The target is a transcriptional regulator of the AsnC family from Paracoccus; the sequence shown may be one domain of it.

Target sequence: MRPVFVQFRCTPGKTYEVAEAIYDREIVSELYSTSGEYDLMAKIYVPDDQDVGKFLSESLFDIPDIRRTLTTMTFKAF

Starting nanobody, the first template, numbered sequentially along the chain: EVQLVESGGGLVQAGGSLRLSCVASGINIEDDILAWYRQPPGNERDWVATIYGDKTRYADSVKGRFTVSRDNAKNTLYLQMNSLEPEDTATYYCWDRQNEIWGQGTLVTVSS

Predicted starting complex, target first:
């Protein structure tokens, strides 16, 4: 398992519904509402043997109120 | 340049059928999350259906009547709409989540 950080922009007024749906996928260790261009930020664990982009797409494709994502990969913890 | 262009809209009687097309250029849609949305007159844009690979999901209001599909060789997304009702009247948009791009829309009008 390796962590990635994903920010979500949601349909206006739907942030709580999206957050609940993301949590129900049981892939998130931390999930926060945020200010600015995005509405949610998640720390998501991805299995080491899977493509990050494919894993995220397969896990989240059917949450219609996700309008934009930004995935931040990490290389080294300090 | 990345574009999505919808077509196939028009005027149809209640109970009728239409097939919408969305042709993509500048991208390969095979690995993308693609969706249809619709915007009824005077209302917000509503989700209709999503396709990713061979997986599909539908809004409850269209289940059993609408089918989303794609033809990767033609780089085209389809929406087959059957048993149309006046409440299906809207401008229909295709959308690519990964590229954050919308088509221009195609108007569907269902008359009673």
């Amino acid at each position: 398992m390796r962590p990635v950080f994903v920010q979500f922009r949601c349909t206006p007024g739907k942030t709580y519904e999206v957050a609940e749906a993301i949590y129900d996928r049981e892939i998130v260790s931390e999930l926060y509402s945020t200010s600015g261009e995005y509405d949610l930020m998640a720390k998501i664990y991805v299995p080491d043997d899977q493509d990050v982009g494919k894993f995220l797409s397969e896990s989240l494709f059917d949450i219609p109120d996700i309008r934009r994502t930004l995935t931040t990969m990490t290389f080294k913890a300090f | 340049e990345v574009q999505l262009v919808e077509s196939g809209g028009g005027l149809v009687q209640a109970g009728g059928s239409l097939r919408l097309s969305c042709v993509a250029s500048g991208i390969n849609i095979e690995d993308d999350i693609l969706a249809w949305y619709r915007q009824p007159p005077g209302n917000e844009r509503d989700w209709v259906a999503t396709i990713y690979g061979d997986k599909t999901r539908y809004a409850d209001s269209v289940k059993g009547r609408f089918t989303v599909s794609r033809d990767n060789a033609k780089n085209t997304l389809y929406l087959q709409m059957n048993s149309l009702e006046p409440e299906d009247t809207a401008t229909y948009y295709c959308w690519d989540r990964q590229n954050e791009i919308w088509g221009q829309g195609t108007l569907v009008t269902v008359s009673s």

Every structure and every binding effect described here was computed, and none was measured.

The first design combined three substitutions in CDR3 of the binder: W95R, R97I and E100D. Together they were predicted to be strongly damaging, and the template stayed as it was. In the template, W95 lay against the target's R67, the side chain of R97 hydrogen-bonded to the backbone of the target's L60, F61 and I63, and E100 formed a salt bridge with the target's R68. The model gave none of the three replacements a definite placement. A likely contributor is charge: W95R brings a positive side chain towards a positive R67, while R97I gives up a side chain that can hydrogen-bond. The shares of the three cannot be separated.

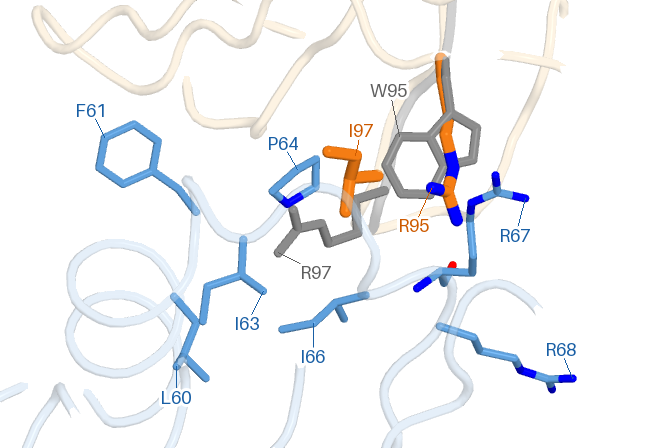
Close-up of W95R and R97I laid onto the earlier design's pose, with old side chains in gray, new ones in orange, and target residues including L60, F61, I63 and R67 in blue. Here and below, any dashes link polar atoms that lie close in one sampled model; a bond that most other predictions lack is treated as absent in the text.

The next design carried I33S in CDR1, T50R in CDR2 and E100A in CDR3. Computed binding went down sharply, so none was kept. I33 had packed against the target's S57 and F61, and T50 had also touched F61, while E100 supplied the salt bridge to R68. None of the new side chains found a settled position. E100A removes the negative charge that paired with R68, and I33S swaps a greasy side chain for a small polar one beside F61; either loss could plausibly matter, but the combination hides which did.

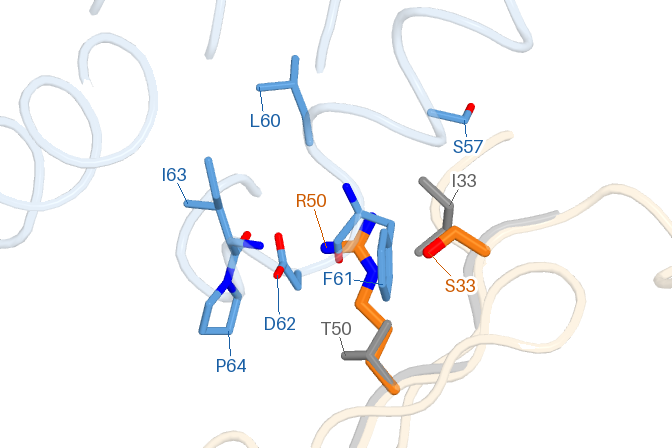
Close-up of I33S and T50R laid onto the earlier design's pose, with the target's S57, F61 and D62 among the residues drawn.

I33A then tested CDR1 position 33 by itself. This single substitution was expected to hurt binding badly, and the template was retained. Isoleucine had rested on the target's S57 and F61; with alanine, the model no longer placed the residue with confidence. Alanine is still nonpolar but much smaller, so the probable problem is lost bulk against F61. Because nothing else changed, the predicted penalty belongs to this position.

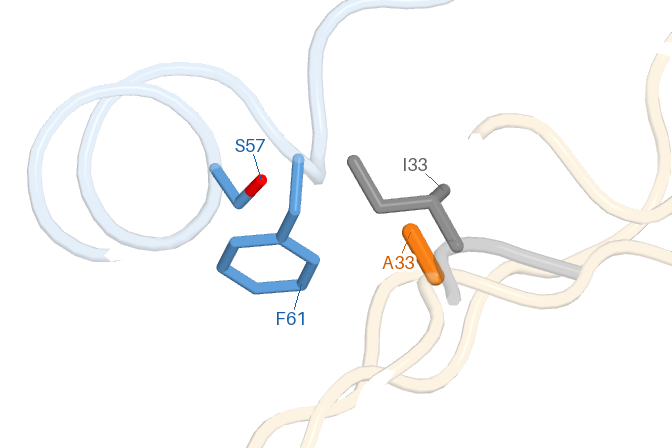
Close-up of I33A, with the target's S57 and F61.

Another triple followed: T50H in CDR2 with R97E and E100F in CDR3. It was predicted to bind much more weakly than the template, which went forward unchanged. T50 had packed on the target's F61, R97 had bonded to the backbone of L60, F61 and I63 and packed on F61 and I66, and E100 had paired with R68. All three new residues lacked a reliable placement. R97E reverses a charge and E100F erases one, so the polar side of this contact was probably disrupted, though T50H may have contributed.

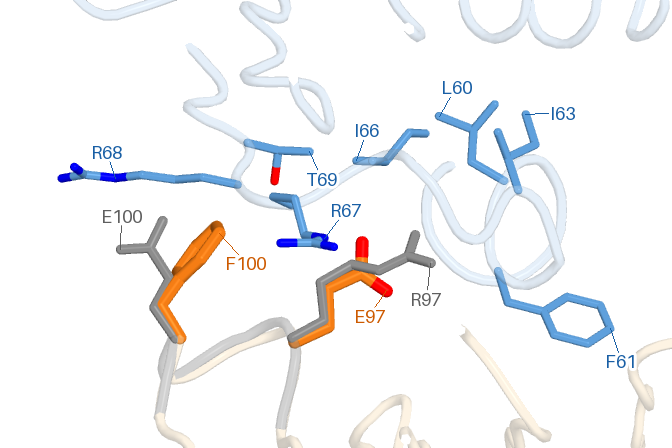
Close-up of R97E and E100F laid onto the earlier design's pose, with target residues including L60, F61, I63 and R68.

R57K changed one CDR2 residue while keeping its positive charge. It was predicted to be advantageous, and K57 became part of the template. The original arginine had packed on the target's F61 and D62 and formed a salt bridge with D62. Lysine still packed on D62, but the salt bridge and the F61 contact were no longer seen. Elsewhere, the side chain of R97 gained a hydrogen bond to the backbone of the target's I66. That gain may have offset the local loss, but the contacts do not fully account for the improvement.

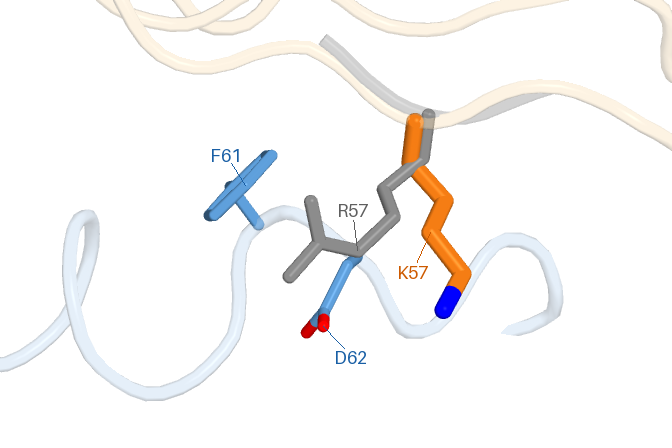
Close-up of R57K, with the target's F61 and D62.

On this new template, I33S was combined with R97Q and E100D. The design was predicted to be highly deleterious and was dropped. I33 packed on the target's S57 and F61; R97 now reached the backbone of L60, F61, I63 and I66; and E100 formed salt bridges with both R9 and R68. The model could not settle any of the replacements. Glutamine can still hydrogen-bond, but it is shorter than arginine and uncharged, which may leave it unable to do the same work. I33S and E100D cloud that reading.

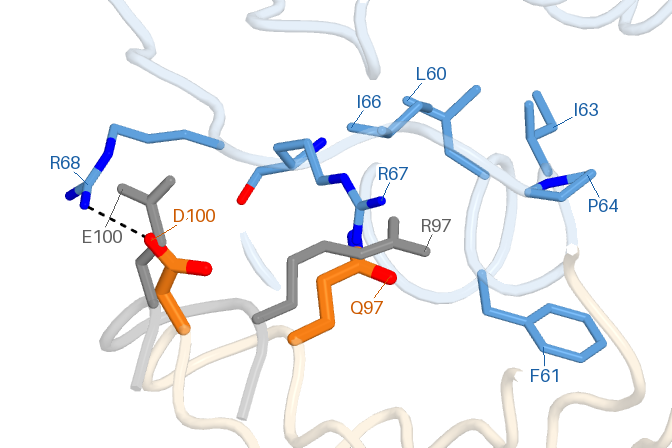
Close-up of R97Q and E100D, with target residues including L60, F61, I63, I66 and R68.

I33V, Y52F and E100D were gentler replacements, each close in character to the original. Even so, computed binding went down by a large margin, and the template stood. Y52, in CDR2, had packed on the target's S57, E58 and F61, next to the I33 contacts with S57 and F61. None of the three new side chains held a dependable pose. Valine is slightly smaller than isoleucine, phenylalanine lacks tyrosine's hydroxyl, and aspartate is shorter than glutamate, so small losses may have added up; no single one can be blamed.

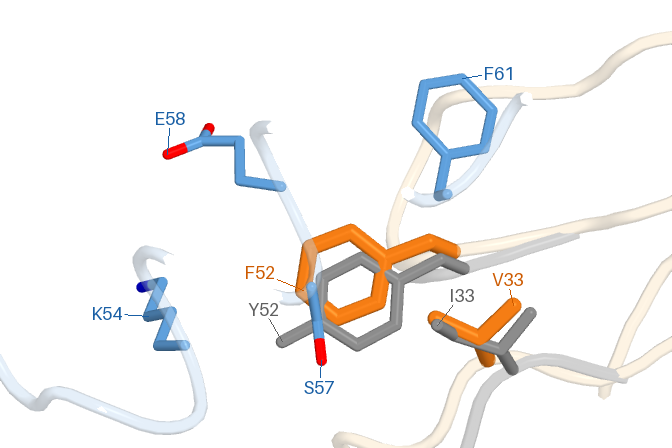
Close-up of I33V and Y52F, with the target's K54, S57, E58 and F61.

Next came Y52G in CDR2 with W95T and E100Y in CDR3. This design was predicted to bind far more weakly and was not adopted. It replaced the tyrosine packed on the target's S57, E58 and F61, the tryptophan lying on R67, and the glutamate paired with R9 and R68. No new residue was placed with confidence. Two aromatic side chains and one negative charge disappeared from the contact surface, a plausible reason for the drop, although their individual effects remain unknown.

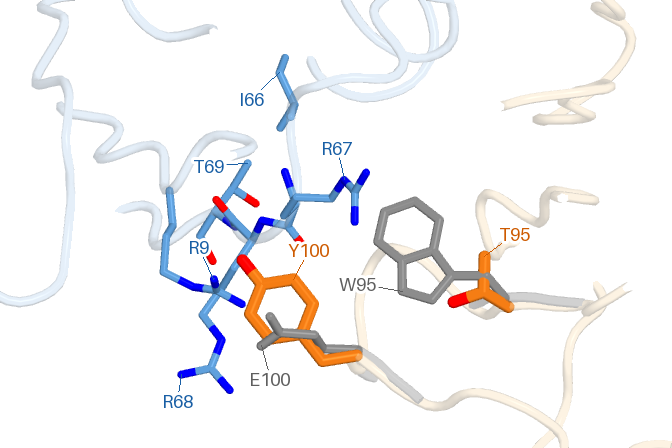
Close-up of W95T and E100Y laid onto the earlier design's pose, with target residues including R9, R67 and R68.

Y52E examined the CDR2 tyrosine alone. It was predicted to be severely damaging, and Y52 remained. The tyrosine had covered the target's S57, E58 and F61, whereas the glutamate had no trustworthy position. The substitution removes an aromatic ring from beside F61 and points a negative charge towards the equally negative E58, so repulsion together with lost packing is a reasonable inference. Here the predicted harm can be assigned to position 52.

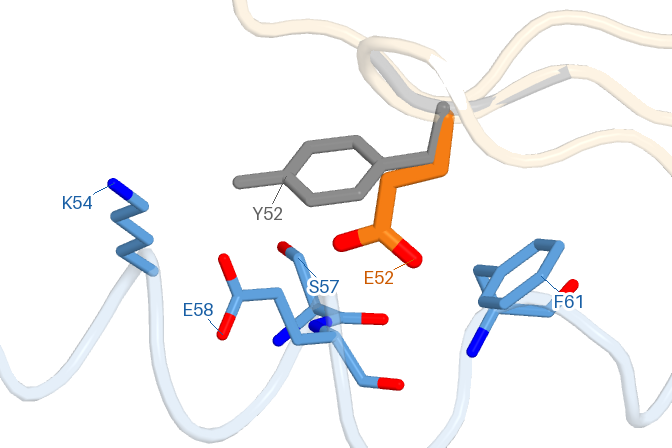
Close-up of Y52E laid onto the earlier design's pose, with the target's K54, S57, E58 and F61.

The following design joined D54T in CDR2 to N99Y and E100D in CDR3. The outcome was again a large predicted loss, and the template did not change. Neither D54 nor N99 had a steady contact with the target, and neither did its replacement. D100 was placed clearly and kept the salt bridge to the target's R68, but not the one to R9; R97 also lost its hydrogen bond to the backbone of I66. Aspartate's shorter side chain may explain the missing R9 pairing, yet the other two substitutions could also have played a part.

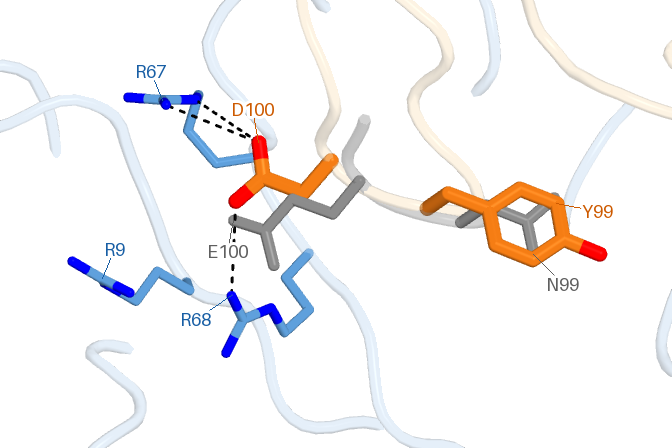
Close-up of N99Y and E100D, with the target's R9, R67 and R68.

I33V and E100D returned together, this time with D54S. The design was expected to hurt binding greatly, so the template was kept. I33 had been seated on the target's S57 and F61, and E100 had paired with R9 and R68, while D54 had made no lasting contact. None of the replacements was confidently positioned. Reduced bulk at 33 and reduced reach at 100 are possible causes, but this combination does not distinguish them from D54S.

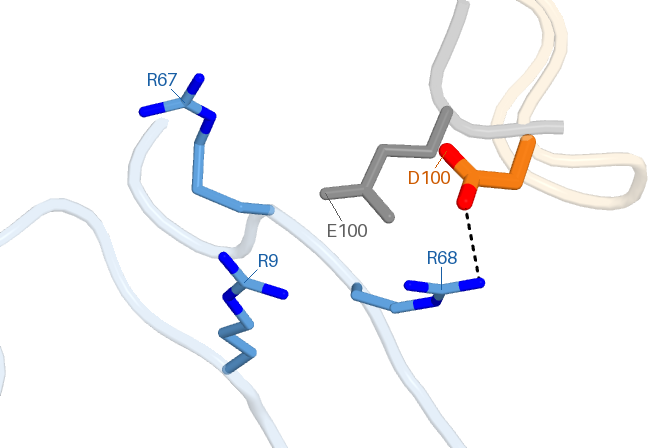
Close-up of E100D, with the target's R9, R67 and R68.

Three neighbouring CDR2 positions were then altered at once: Y52K, K55L and T56I. Computed binding fell steeply, and all three were left behind. Y52 had packed on the target's S57, E58 and F61, K55 had packed on F61, and T56 had only grazed F61. The model found no firm location for any new side chain. Lysine could in principle attract E58, but it cannot supply tyrosine's aromatic surface, which may be the larger loss. K55L and T56I keep that explanation tentative.

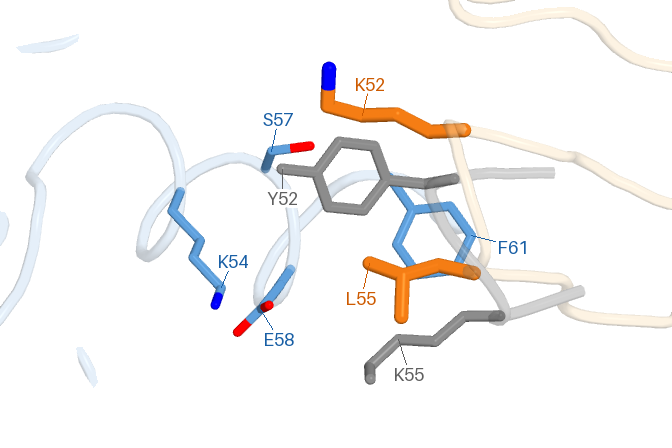
Close-up of Y52K and K55L, with the target's K54, S57, E58 and F61.

Y52G appeared again, now beside W95F and E100D. The design was predicted to be much worse than the template and went no further. Glycine removed the whole side chain that had covered the target's S57, E58 and F61; W95F exchanged one aromatic residue for a smaller one near R67; and E100D shortened the partner of R9 and R68. None had a clear pose. The loss of all side-chain packing at 52 is a likely contributor, but the result does not condemn W95F by itself.

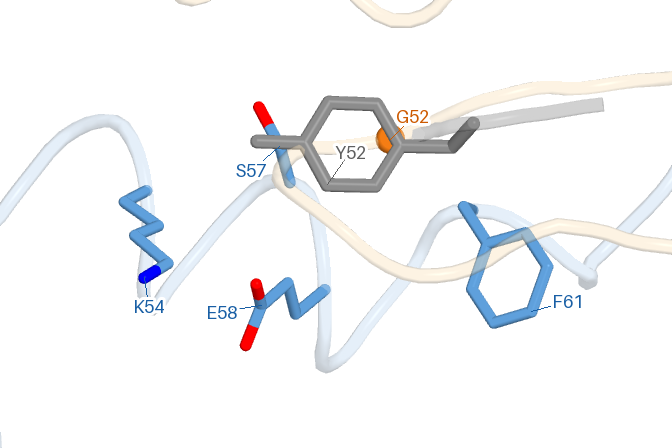
Close-up of Y52G, with the target's K54, S57, E58 and F61.

T50A and K57G in CDR2 were combined with Q98E in CDR3. The set was predicted to be beneficial, and all three substitutions entered the template. A50 still packed on the target's F61, G57 only skimmed F61 and D62, and E98 had no steady contact where Q98 had lightly touched S57. W47 gained packing on D62, but Y37 lost its hydrogen bond to the backbone of P64, and R97 lost both its bond to the backbone of L60 and its packing on F61. On balance the contacts do not explain the gain, nor do they show which substitution produced it.

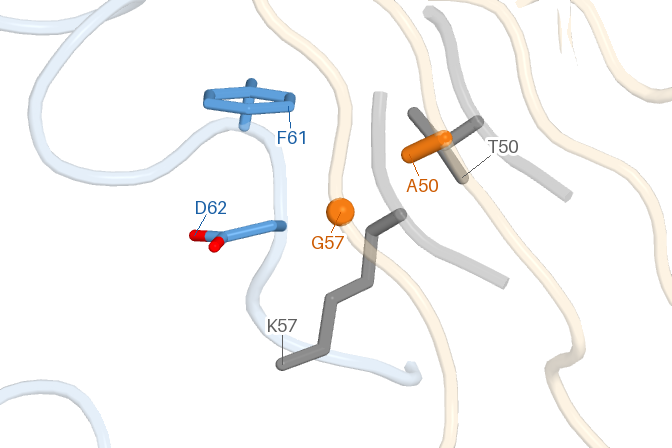
Close-up of T50A and K57G, with the target's F61 and D62.

N28T in CDR1, T56M in CDR2 and W95F in CDR3 came next. Together they were predicted to bind more tightly, and they too were carried forward. Residue 28 made no steady contact before or after, and residue 56 still only brushed the target's F61. F95 kept the packing on R67. Elsewhere, E44 formed a salt bridge with the target's K14, R97 recovered its hydrogen bond to the backbone of L60, and E100 also packed on R67. The added charge pairing may have helped, but credit cannot be divided among the three substitutions.

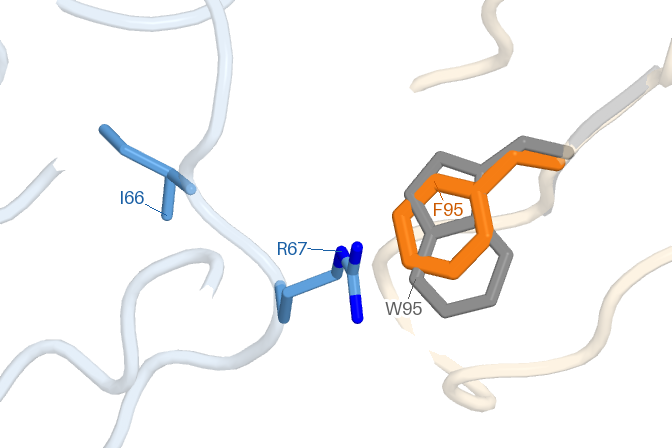
Close-up of W95F, with the target's I66 and R67.

Y52Q put an uncharged polar side chain at CDR2 position 52. Alone, it was predicted to be strongly deleterious, and the tyrosine stayed. Glutamine was clearly placed and still packed on the target's S57 and F61, but it lost E58, and R97 lost its hydrogen bond to the backbone of L60. Glutamine has no aromatic ring, so weaker packing is the probable reason. Keeping part of the old footprint was not enough in the prediction.

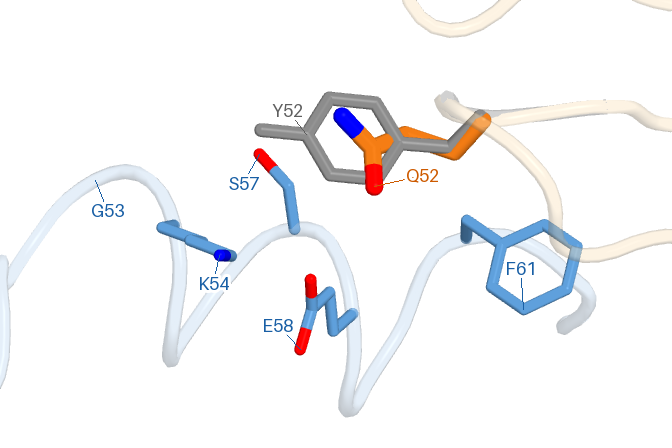
Close-up of Y52Q, with target residues including S57, E58 and F61.

I51L, K55G and G57P changed three positions along CDR2. Computed binding went down heavily, and none was accepted. I51 had made only a marginal contact with the target's F61, K55 had packed on E58 and F61, and G57 had lightly touched F61 and D62. No replacement had a dependable placement. K55G removes both the packing surface and a positive charge near the negative E58, which may have contributed, but the other two substitutions prevent a firm assignment.

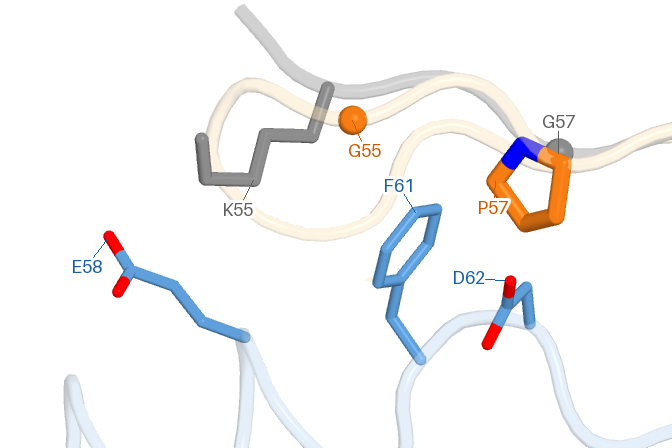
Close-up of K55G and G57P laid onto the earlier design's pose, with the target's E58, F61 and D62.

The best design overall is therefore the template that took up N28T, T56M and W95F. Relative to the starting nanobody it also carries T50A, R57G and Q98E, and it is predicted to bind far more tightly.

Best design: EVQLVESGGGLVQAGGSLRLSCVASGITIEDDILAWYRQPPGNERDWVAAIYGDKMGYADSVKGRFTVSRDNAKNTLYLQMNSLEPEDTATYYCFDRENEIWGQGTLVTVSS

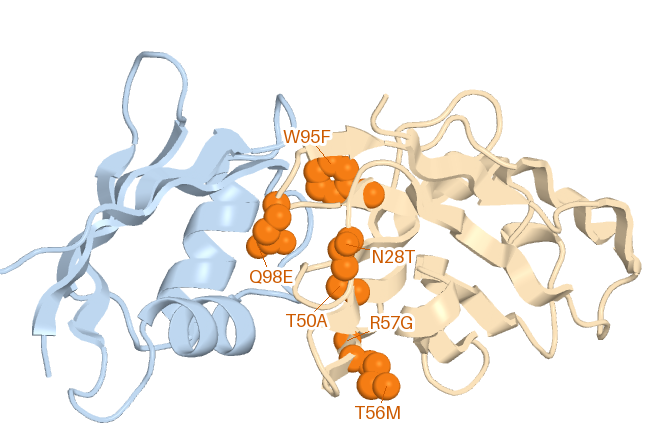
The whole final complex, with the target in pale blue, the binder in pale orange, and the side chains that differ from the start as orange spheres.

What this target appears to want is a greasy and aromatic surface around its F61, flanked by well-placed charges. The predictions favor isoleucine at binder position 33, where alanine alone was costly, and tyrosine at 52, where glutamate and glutamine each failed alone. Position 50 can be small: alanine kept the F61 contact in an improved design, while arginine and histidine appeared only in losing combinations.

In CDR3, the predictions favor keeping R97, whose side chain bonds to the backbone of the target's L60, F61 and I63, and E100, which pairs with R9 and R68. No replacement at either position appeared in an improved design, though none was tested alone. An aromatic residue at 95 suits R67; phenylalanine appeared in both a losing and a winning combination, so its own effect is unsettled. K55 also looks worth keeping, with the same caution.

Position 57 is more forgiving. Lysine improved on arginine by itself, and glycine arrived with a further gain, so a salt bridge to D62 does not seem essential; proline there was seen only in a losing set. The predictions advise against trimming I33, replacing the ring of Y52, or giving up the charges at 97 and 100.